The site on this bacterial RelE/ParE family toxin, part of a type II toxin-antitoxin system, poses a problem of mixed chemistry. Its largely helical surface sets leucine and isoleucine beside charged and amide side chains, so a binder has to cover nonpolar groups without leaving polar ones buried and unpaired.

Target sequence: MPRLVYLAAAQRDPLAILDYIIRESGSLAVGGAFVDRLQAHCEKLASLPGTMGRARPELLPDIRSSAYGSYVIFFRYRDEALEIVNVLEGHRDIESMFGQPPPD

Starting minibinder, 77 residues: EEEEEEEEIIIENIKFFLEVFKSILEFAKKKKISKEELYALLYKLFQRLASISDLTEKQYKDLENEVEKIFEKYIKQ

Structure prediction before any mutation:
């Protein structure tokens, strides 16, 4: 199976989602269960044969997306790994979030 | 070179984790959530961080110590 790798922003995204869901639902268990299922979905993407998700070349040349609930998982295939780039709610401000240029 | 930049990103992710953890503790305090439920959540957060982060053993141990200190302050109230 290809490796599942979380890039820096994707490491933070589940924590922000957890905090949000706990506050909205009033339940630590509901937030925890959702994030568990989100991680399981990412693992499933990495374990399935072929190329998963939908290509999003308008965002970045090698970026792909897969929906999970009201969230969208953005990922790419690299060096026999599936790299999770971001997990975002909806599609608002997507280009501004992906278009983060390096300083040079 | 690249190692130093990756360490900065990891340090920033650790700081973000600690801020989320404090936010959850404030929520739990207001809702009078049991110590057992908080401890279970803490355990899940550590397992999740360890499974998706590039933390060294030292960074993980330091984070664990910080989280335990914050949690102990919470339960002392």
């Amino acid at each position: 199976m290809p490796r599942l790798v979380y890039l820096a922003a994707a490491q933070r995204d589940p924590l922000a989602i957890l905090d949000y869901i706990i506050r909205e639902s009033g339940s630590l268990a509901v937030g925890g269960a959702f994030v568990d299922r989100l991680q399981a979905h990412c693992e499933k993407l990495a374990s399935l044969p072929g190329t998963m998700g939908r290509a999003r070349p308008e965002l970045l040349p090698d970026i792909r997306s897969s929906a999970y609930g009201s969230y969208v998982i953005f990922f790419r295939y690299r060096d026999e790994a599936l790299e999770i780039v971001n997990v975002l709610e909806g599609h608002r401000d997507i280009e501004s979030m992906f278009g983060q240029p390096p300083p040079d | 070179e690249e190692e130093e930049e990756e360490e900065e990103i990891i340090i920033e992710n650790i700081k973000f984790f600690l801020e989320v953890f404090k936010s959850i503790l404030e929520f739990a305090k207001k809702k009078k959530i049991s110590k057992e439920e908080l401890y279970a959540l803490l355990y899940k957060l550590f397992q999740r961080l360890a499974s998706i982060s590039d933390l060294t053993e030292k960074q993980y141990k330091d984070l664990e110590n910080e989280v335990e200190k914050i949690f102990e302050k919470y339960i002392k109230q």

All structures and outcomes here are computed predictions, untested by experiment.

At the start, the binder's first helix runs along the target from Ala8 to Leu28. Its second helix also meets this stretch and reaches target Tyr6, Val35, Asp36 and Gln39. Each round makes substitutions in the incumbent, the best binder design so far.

Round 1 tries Arg48Leu. Basically, it pushes predicted binding sharply upward. Arg48, in the second helix, lies against target Val35 and Gln39 and forms a salt bridge with target Asp36; leucine keeps only the Gln39 contact. Elsewhere, binder Leu41 gains target Leu18, and a hydrogen bond to target Gln11 passes from binder Ser53 to Asp54. A compact nonpolar side chain may suit this spot better than a flexible charged one, though the contacts hardly explain so large a gain. Leu48 is carried forward.

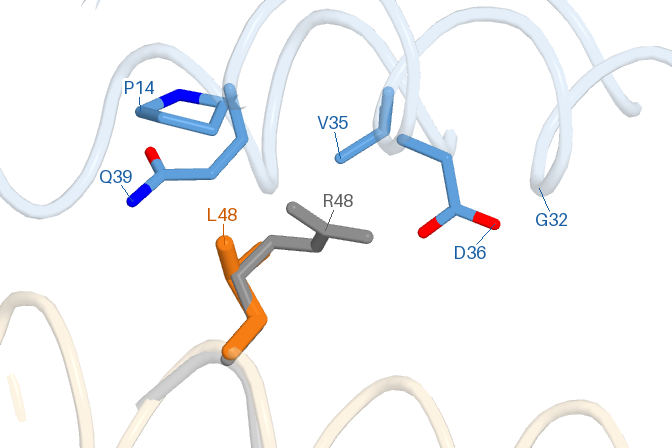
Arg48Leu, with the old side chain gray, the new one orange, and target residues including Val35, Asp36 and Gln39 blue. These views use one predicted model apiece and draw its polar contacts as dashes; the text goes by what most predictions agree on, which may be fewer bonds.

Round 2 pairs Ile24Thr with Phe27Tyr. Seemingly, this variant's modelled affinity is far lower than the incumbent's. In the first helix, Tyr27 preserves phenylalanine's contacts with target Ile22 and Gly26, but Thr24 gives up target Leu18 and Ile22 and only grazes Asp19. Binder Val20, Ser23 and Leu41 also lose contacts. Reduced nonpolar cover at position 24 is the likelier cause, although neither substitution is tested alone.

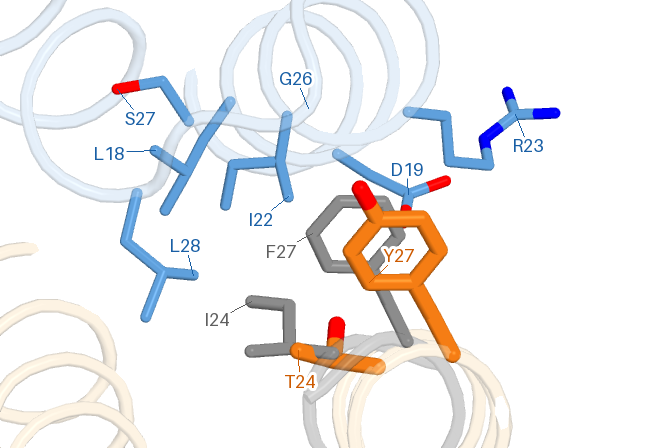
Ile24Thr and Phe27Tyr near target Leu18, Asp19, Ile22 and Gly26.

Round 3 enters Phe17Tyr and Ile52Thr; relative to the incumbent, predicted binding deteriorates. Either ring at position 17 meets target Leu15. Thr52, ending the second helix, retains target Tyr6 and Gln11, adding Pro14 and a hydrogen bond to the Gln11 backbone, while binder Asn13 loses its bond to the target Ala8 backbone. The new hydroxyls may cost more to remove from water than they repay.

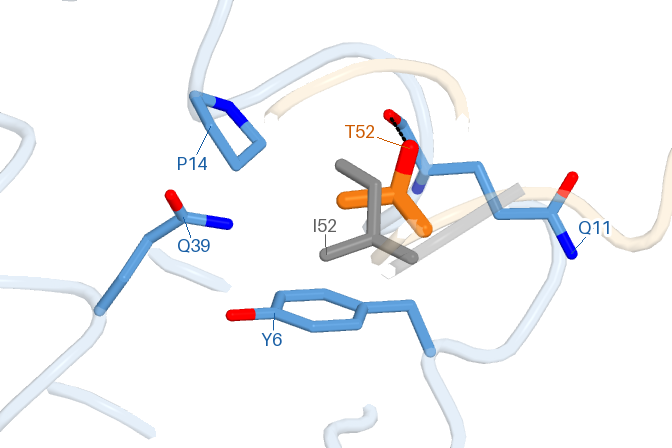
Ile52Thr among target Tyr6, Gln11, Pro14 and Gln39.

Round 4 combines Asn13Asp and Phe17Met. Relative to the incumbent, the pair is expected to bind far worse. Asn13 hydrogen-bonds to target Arg12 and the backbone of target Ala8. Aspartate makes a salt bridge with that arginine but cannot donate a hydrogen bond as the amide can, which may be the problem. Met17 still meets target Leu15, while binder Ile9 and Phe16 lose target Ala8 and Ala16, respectively.

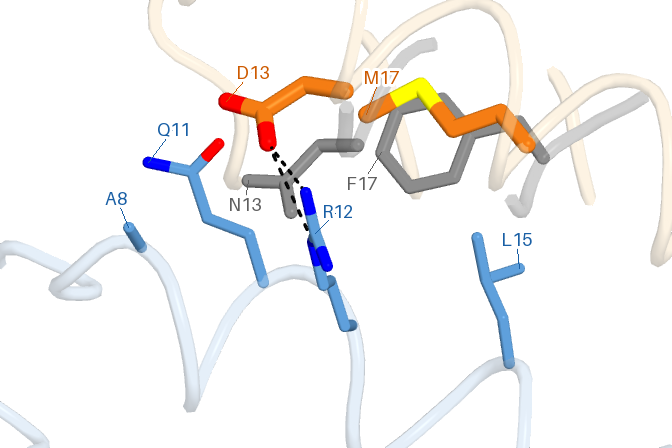
Asn13Asp and Phe17Met with target Ala8, Gln11, Arg12 and Leu15.

In round 5, once Lys31Arg and Leu49Phe are introduced, the design becomes a tighter binder in the prediction. Lys31 has no lasting partner, whereas arginine hydrogen-bonds to the backbone of Gly26 in a target loop. Leu49 only brushes target Leu15, and the larger phenylalanine rests against it. Either improvement in reach could account for the gain, and both substitutions are kept.

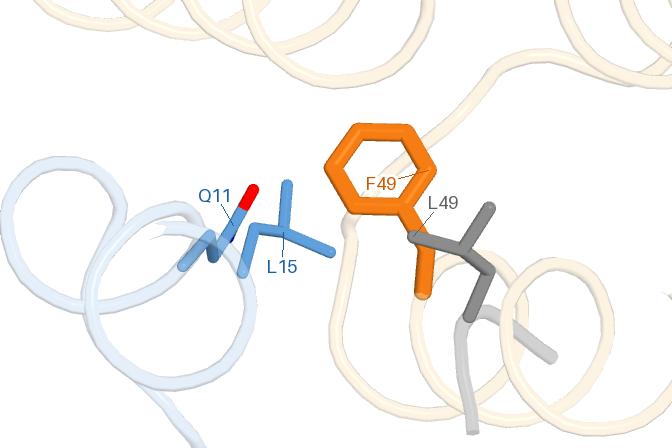
Leu49Phe beside target Gln11 and Leu15.

In round 6, with Lys61Glu, the binder is predicted to grip the target about as well as the incumbent does. Position 61 lies in the third helix, where neither side chain steadily engages the target, which probably explains why reversing the charge matters so little. Lys61 stays.

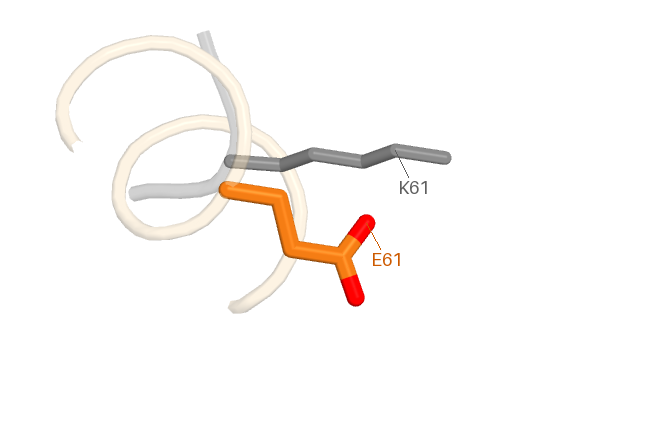
Lys61Glu, with no target residue close enough to be drawn.

Round 7 tries Phe27His. Basically, it moves computed binding neither up nor down. Histidine keeps the ring's contacts with target Ile22, Gly26 and Leu28 and adds a hydrogen bond to the Gly26 backbone. That bond may merely offset the cost of burying a more polar ring. The incumbent stands.

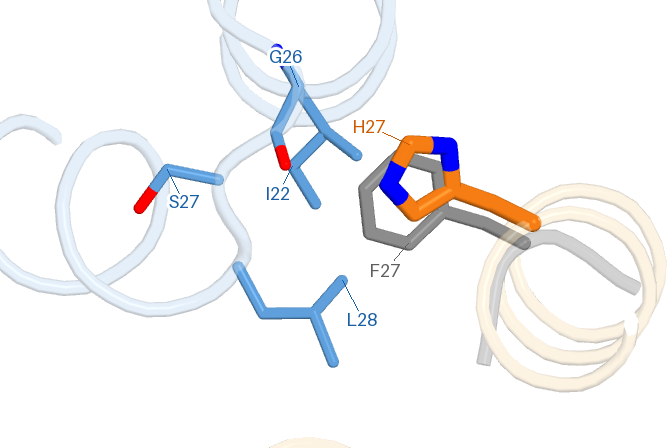
Phe27His beside target Ile22, Gly26 and Leu28.

Round 8 brings Phe16Tyr. Seemingly, the variant's predicted affinity is about the same as the incumbent's. Both rings lie against target Arg12, Leu15 and Ala16, and the added hydroxyl finds no hydrogen-bond partner on the target. It appears tolerated but is not adopted.

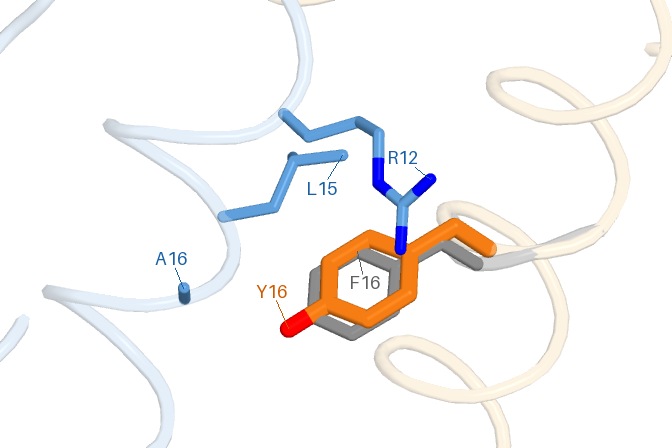
Phe16Tyr with target Arg12, Leu15 and Ala16.

Round 9 enters Val20Tyr and Phe49Val; against the incumbent, modelled binding deteriorates severely. Tyr20 extends beyond target Leu15 to Leu18 and Asp19, hydrogen-bonding to the latter's backbone. However, its first-helix neighbors Phe16, Ser23 and Ile24 lose contacts, suggesting that the ring props the helix away. Val49 still touches target Leu15 but offers less surface than phenylalanine, and may share the blame.

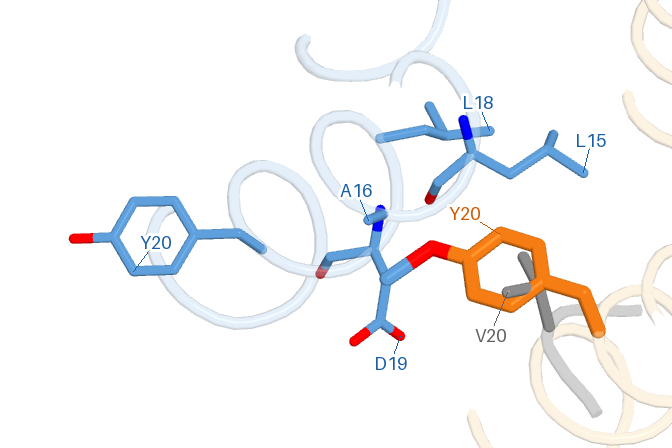
Val20Tyr near target Leu15, Leu18 and Asp19.

Round 10 tests Leu48Thr. Relative to the incumbent, it is expected to bind worse. Leucine rests on target Gln39, which the shorter threonine scarcely reaches, and nearby binder Ile52 loses target Pro14. Threonine is also more polar and less favorable in a helix, so leucine plausibly serves both the contact and the fold better.

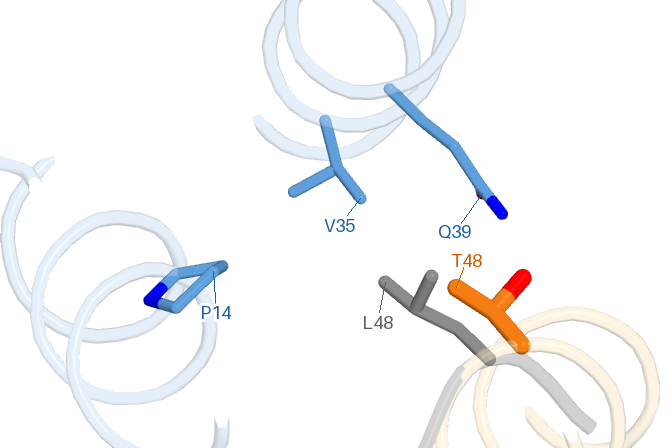
Leu48Thr with target Pro14, Val35 and Gln39.

In round 11, once Leu25Ala and Leu45Met are introduced, predicted binding becomes neither tighter nor weaker. Position 25 stays out of the interface. Met45, in the second helix, keeps target Leu18 but loses Leu15, while binder Glu37 and Leu38 pick up target Leu28. These shifts may cancel, and neither substitution is retained.

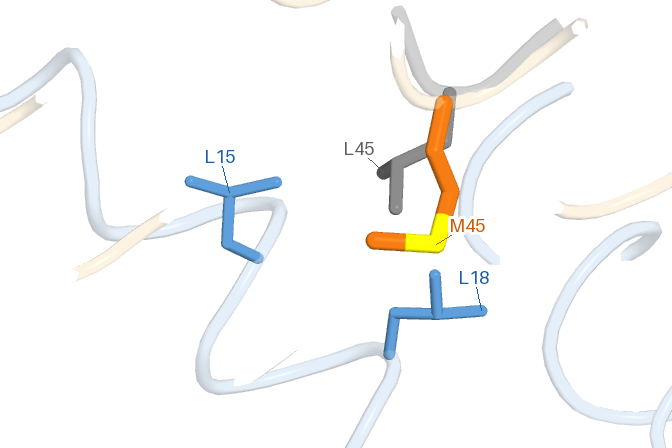
Leu45Met beside target Leu15 and Leu18.

In round 12, with Phe16Trp and Leu38Tyr, the binder's computed grip is far worse than the incumbent's. Trp16 meets target Arg12, Leu15 and Ala16 just as phenylalanine does, and position 38 only skims target Leu28 either way. Binder Glu6 loses target Ala8, and binder Leu45 loses target Leu15. Added bulk may disturb the fit, but the contacts do not account for a drop this large.

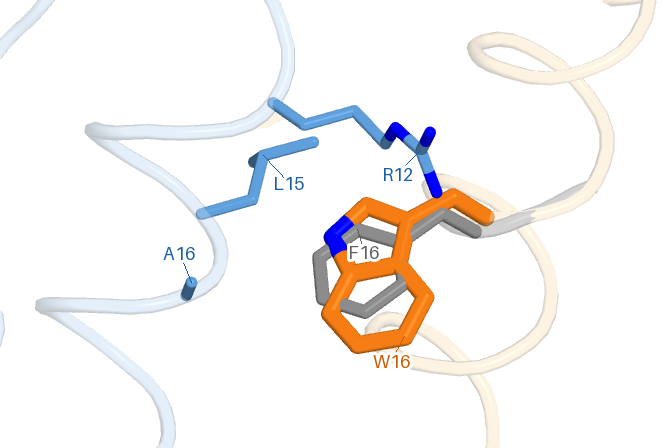
Phe16Trp with target Arg12, Leu15 and Ala16.

Round 13 joins Phe27Val and Leu41Phe. Basically, the pair pushes predicted binding upward. Val27 keeps target Ile22 but releases Gly26 and Leu28. In the second helix, Leu41 touches only target Leu28, whereas Phe41 spans target Leu18, Ile22, Leu28 and Gly32. In effect, a ring moves from one binder helix to the other, from which it seems to cover this nonpolar patch better. The smaller valine may make room for it, and the two are carried forward together.

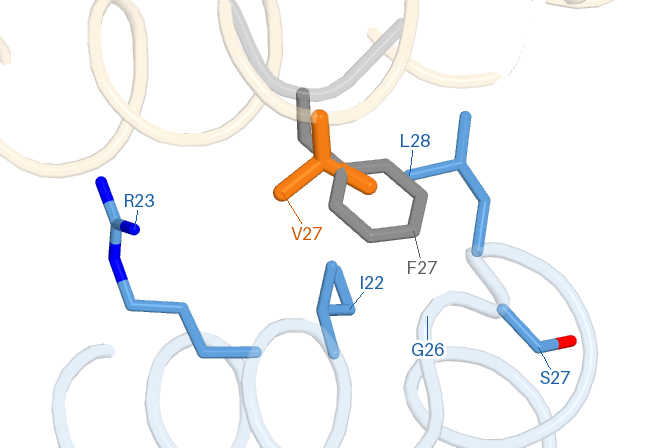
Phe27Val near target Ile22, Gly26 and Leu28.

Round 14 brings Lys22Glu and Ser53Met. Seemingly, the variant's modelled affinity is lower than the incumbent's. Binder position 22 has no stable target contact with either charge. Met53, in the loop after the second helix, lies against target Gln11, which serine hardly reaches. Meanwhile binder Arg31 loses its packing against target Gly26, and binder Phe41 loses target Leu18, perhaps outweighing the local gain.

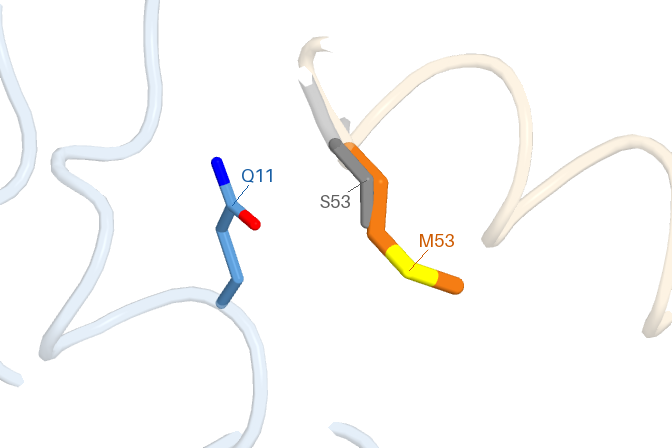
Ser53Met beside target Gln11.

Round 15 enters Glu6Val and Val20Trp; relative to the incumbent, predicted binding deteriorates steeply. Val6 gives up glutamate's contact with target Ala8. Trp20 adds target Leu18 to valine's partners, Leu15 and Asp19, but binder Ser23 loses its hydrogen bond to target Asp19, and binder Val27 and Phe41 lose packing. As with tyrosine, a large ring at position 20 seems to gain contact at its neighbors' expense, though neither is tested alone.

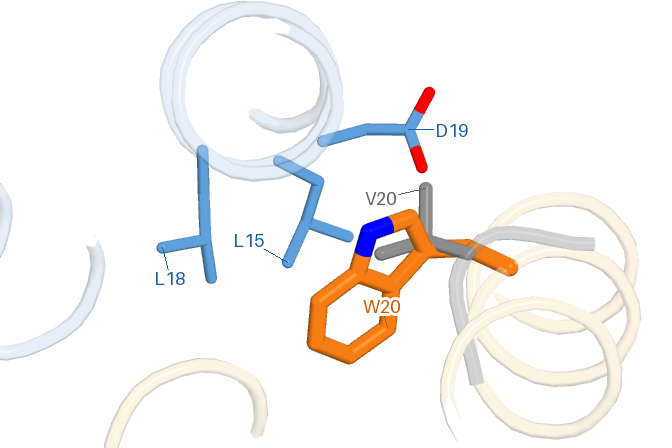
Val20Trp with target Leu15, Leu18 and Asp19.

Round 16 combines Val20Thr and Lys35Pro. Relative to the incumbent, this pair is expected to bind worse. Threonine makes only glancing contact with target Leu15 and Asp19, where valine sits snugly. Position 35, early in the second helix, has no steady target partner, although proline could alter the backbone there. This round alone cannot separate the two effects.

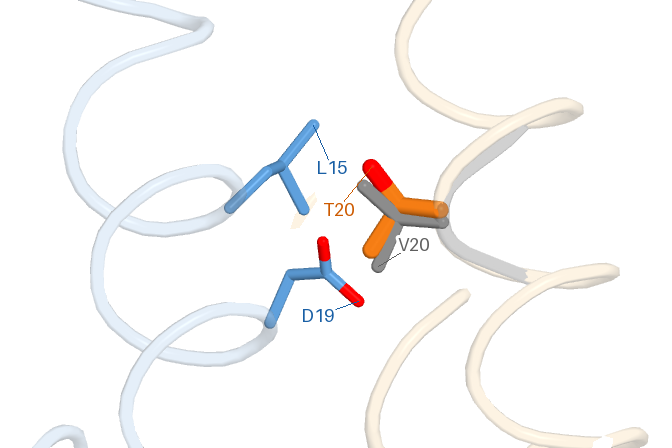
Val20Thr beside target Leu15 and Asp19.

In round 17, once Glu26Leu and Ile52Lys are introduced, the design is predicted to become a weaker binder. Binder position 26 remains outside the interface. Ile52 nestles against target Tyr6, Gln11 and Pro14, with a backbone hydrogen bond to Gln11. Lysine retains only Tyr6 and hydrogen-bonds to target Gln39 instead. Together with round 3, this suggests that a new polar bond poorly replaces isoleucine's nonpolar fit.

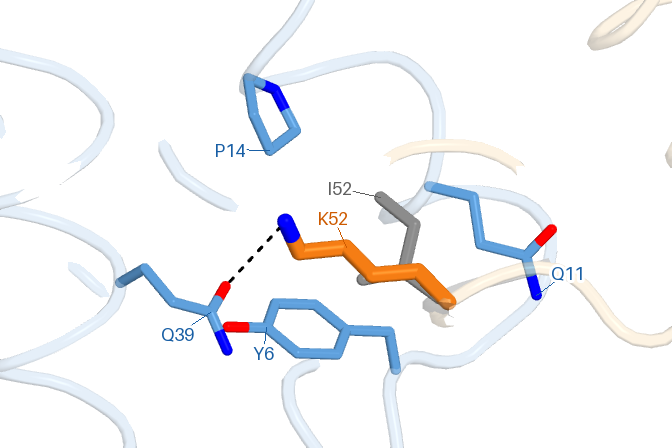
Ile52Lys among target Tyr6, Gln11, Pro14 and Gln39.

In round 18, with Ile9Leu and Phe17Met, the modelled binder grips the target worse than the incumbent does. Leu9 keeps target Ala8 and adds Ala9, Met17 stays on target Leu15, and binder Phe41 loses target Ile22. The contacts give no clear cause. Met17 also appears in round 4, hinting that a flexible chain is a poor stand-in for the ring.

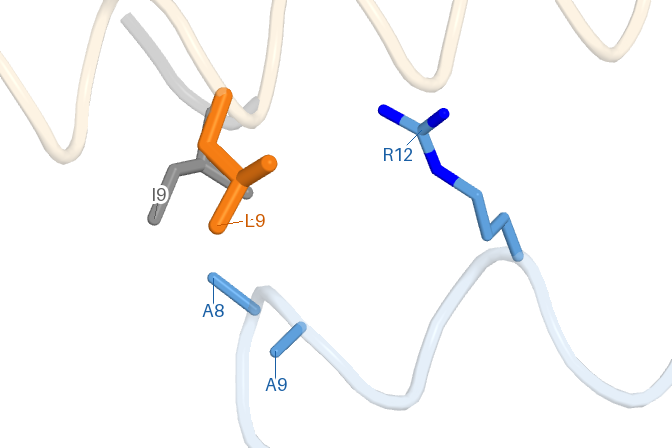
Ile9Leu near target Ala8, Ala9 and Arg12.

Round 19 tries Val20Thr alone. Basically, it pushes predicted binding downward. Contact with target Leu15 and Asp19 again becomes marginal, so the decline in round 16 needs no proline to explain it. Threonine has nearly valine's shape, with a hydroxyl replacing a methyl, which points to polarity as the cause.

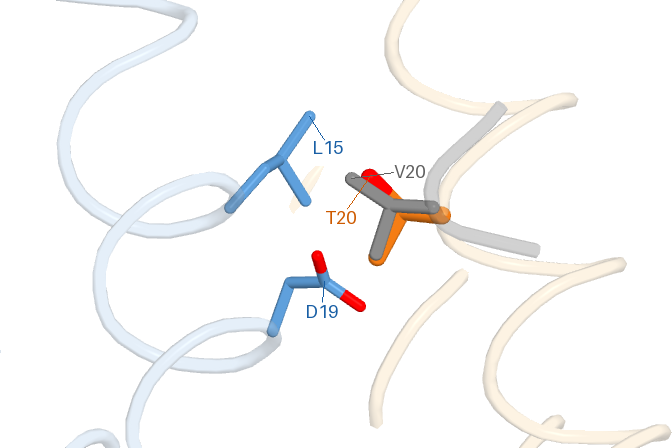
Val20Thr with target Leu15 and Asp19.

The best design overall emerges from round 13 and carries Phe27Val, Lys31Arg, Leu41Phe, Arg48Leu and Leu49Phe. It is predicted to bind far better than the starting design, and its interface is modelled with confidence.

Final sequence: EEEEEEEEIIIENIKFFLEVFKSILEVAKKRKISKEELYAFLYKLFQLFASISDLTEKQYKDLENEVEKIFEKYIKQ

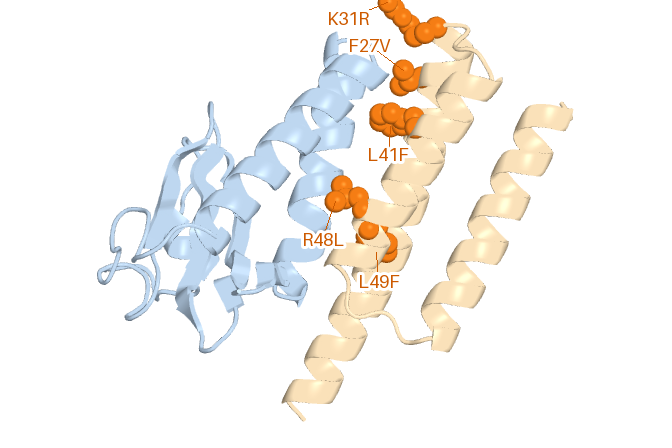
The final complex, with the target pale blue, the binder pale orange, and side chains that differ from the start as orange spheres.

The predictions favor a closely fitted nonpolar face across the binder's first two helices. Binder Phe16, Phe17, Val20 and Phe49 gather around target Leu15, while binder Ile24, Val27, Ile33, Phe41 and Leu45 cover the patch formed by target Leu18, Ile22 and Leu28. Binder Ile52 fits against target Tyr6, Gln11 and Pro14. The clearest preferences come from single substitutions: leucine over arginine or threonine at position 48, and valine over threonine at position 20. Phe41 and Phe49 are supported only as members of pairs.

Around this face, the favored design keeps polar links from binder Asn13 to target Ala8, Gln11 and Arg12, from Ser23 to target Asp19, from Arg31 to the target Gly26 backbone, and from Lys44 to target Asp36.

With the caution that paired substitutions require, the predictions disfavor large rings at binder position 20, polar side chains at 24 and 52, aspartate at 13, and replacing Phe17. Position 16 accepts tyrosine, while tryptophan is suspect. An extra hydrogen bond or salt bridge is no assurance of better predicted binding, especially when it comes at the cost of nonpolar packing.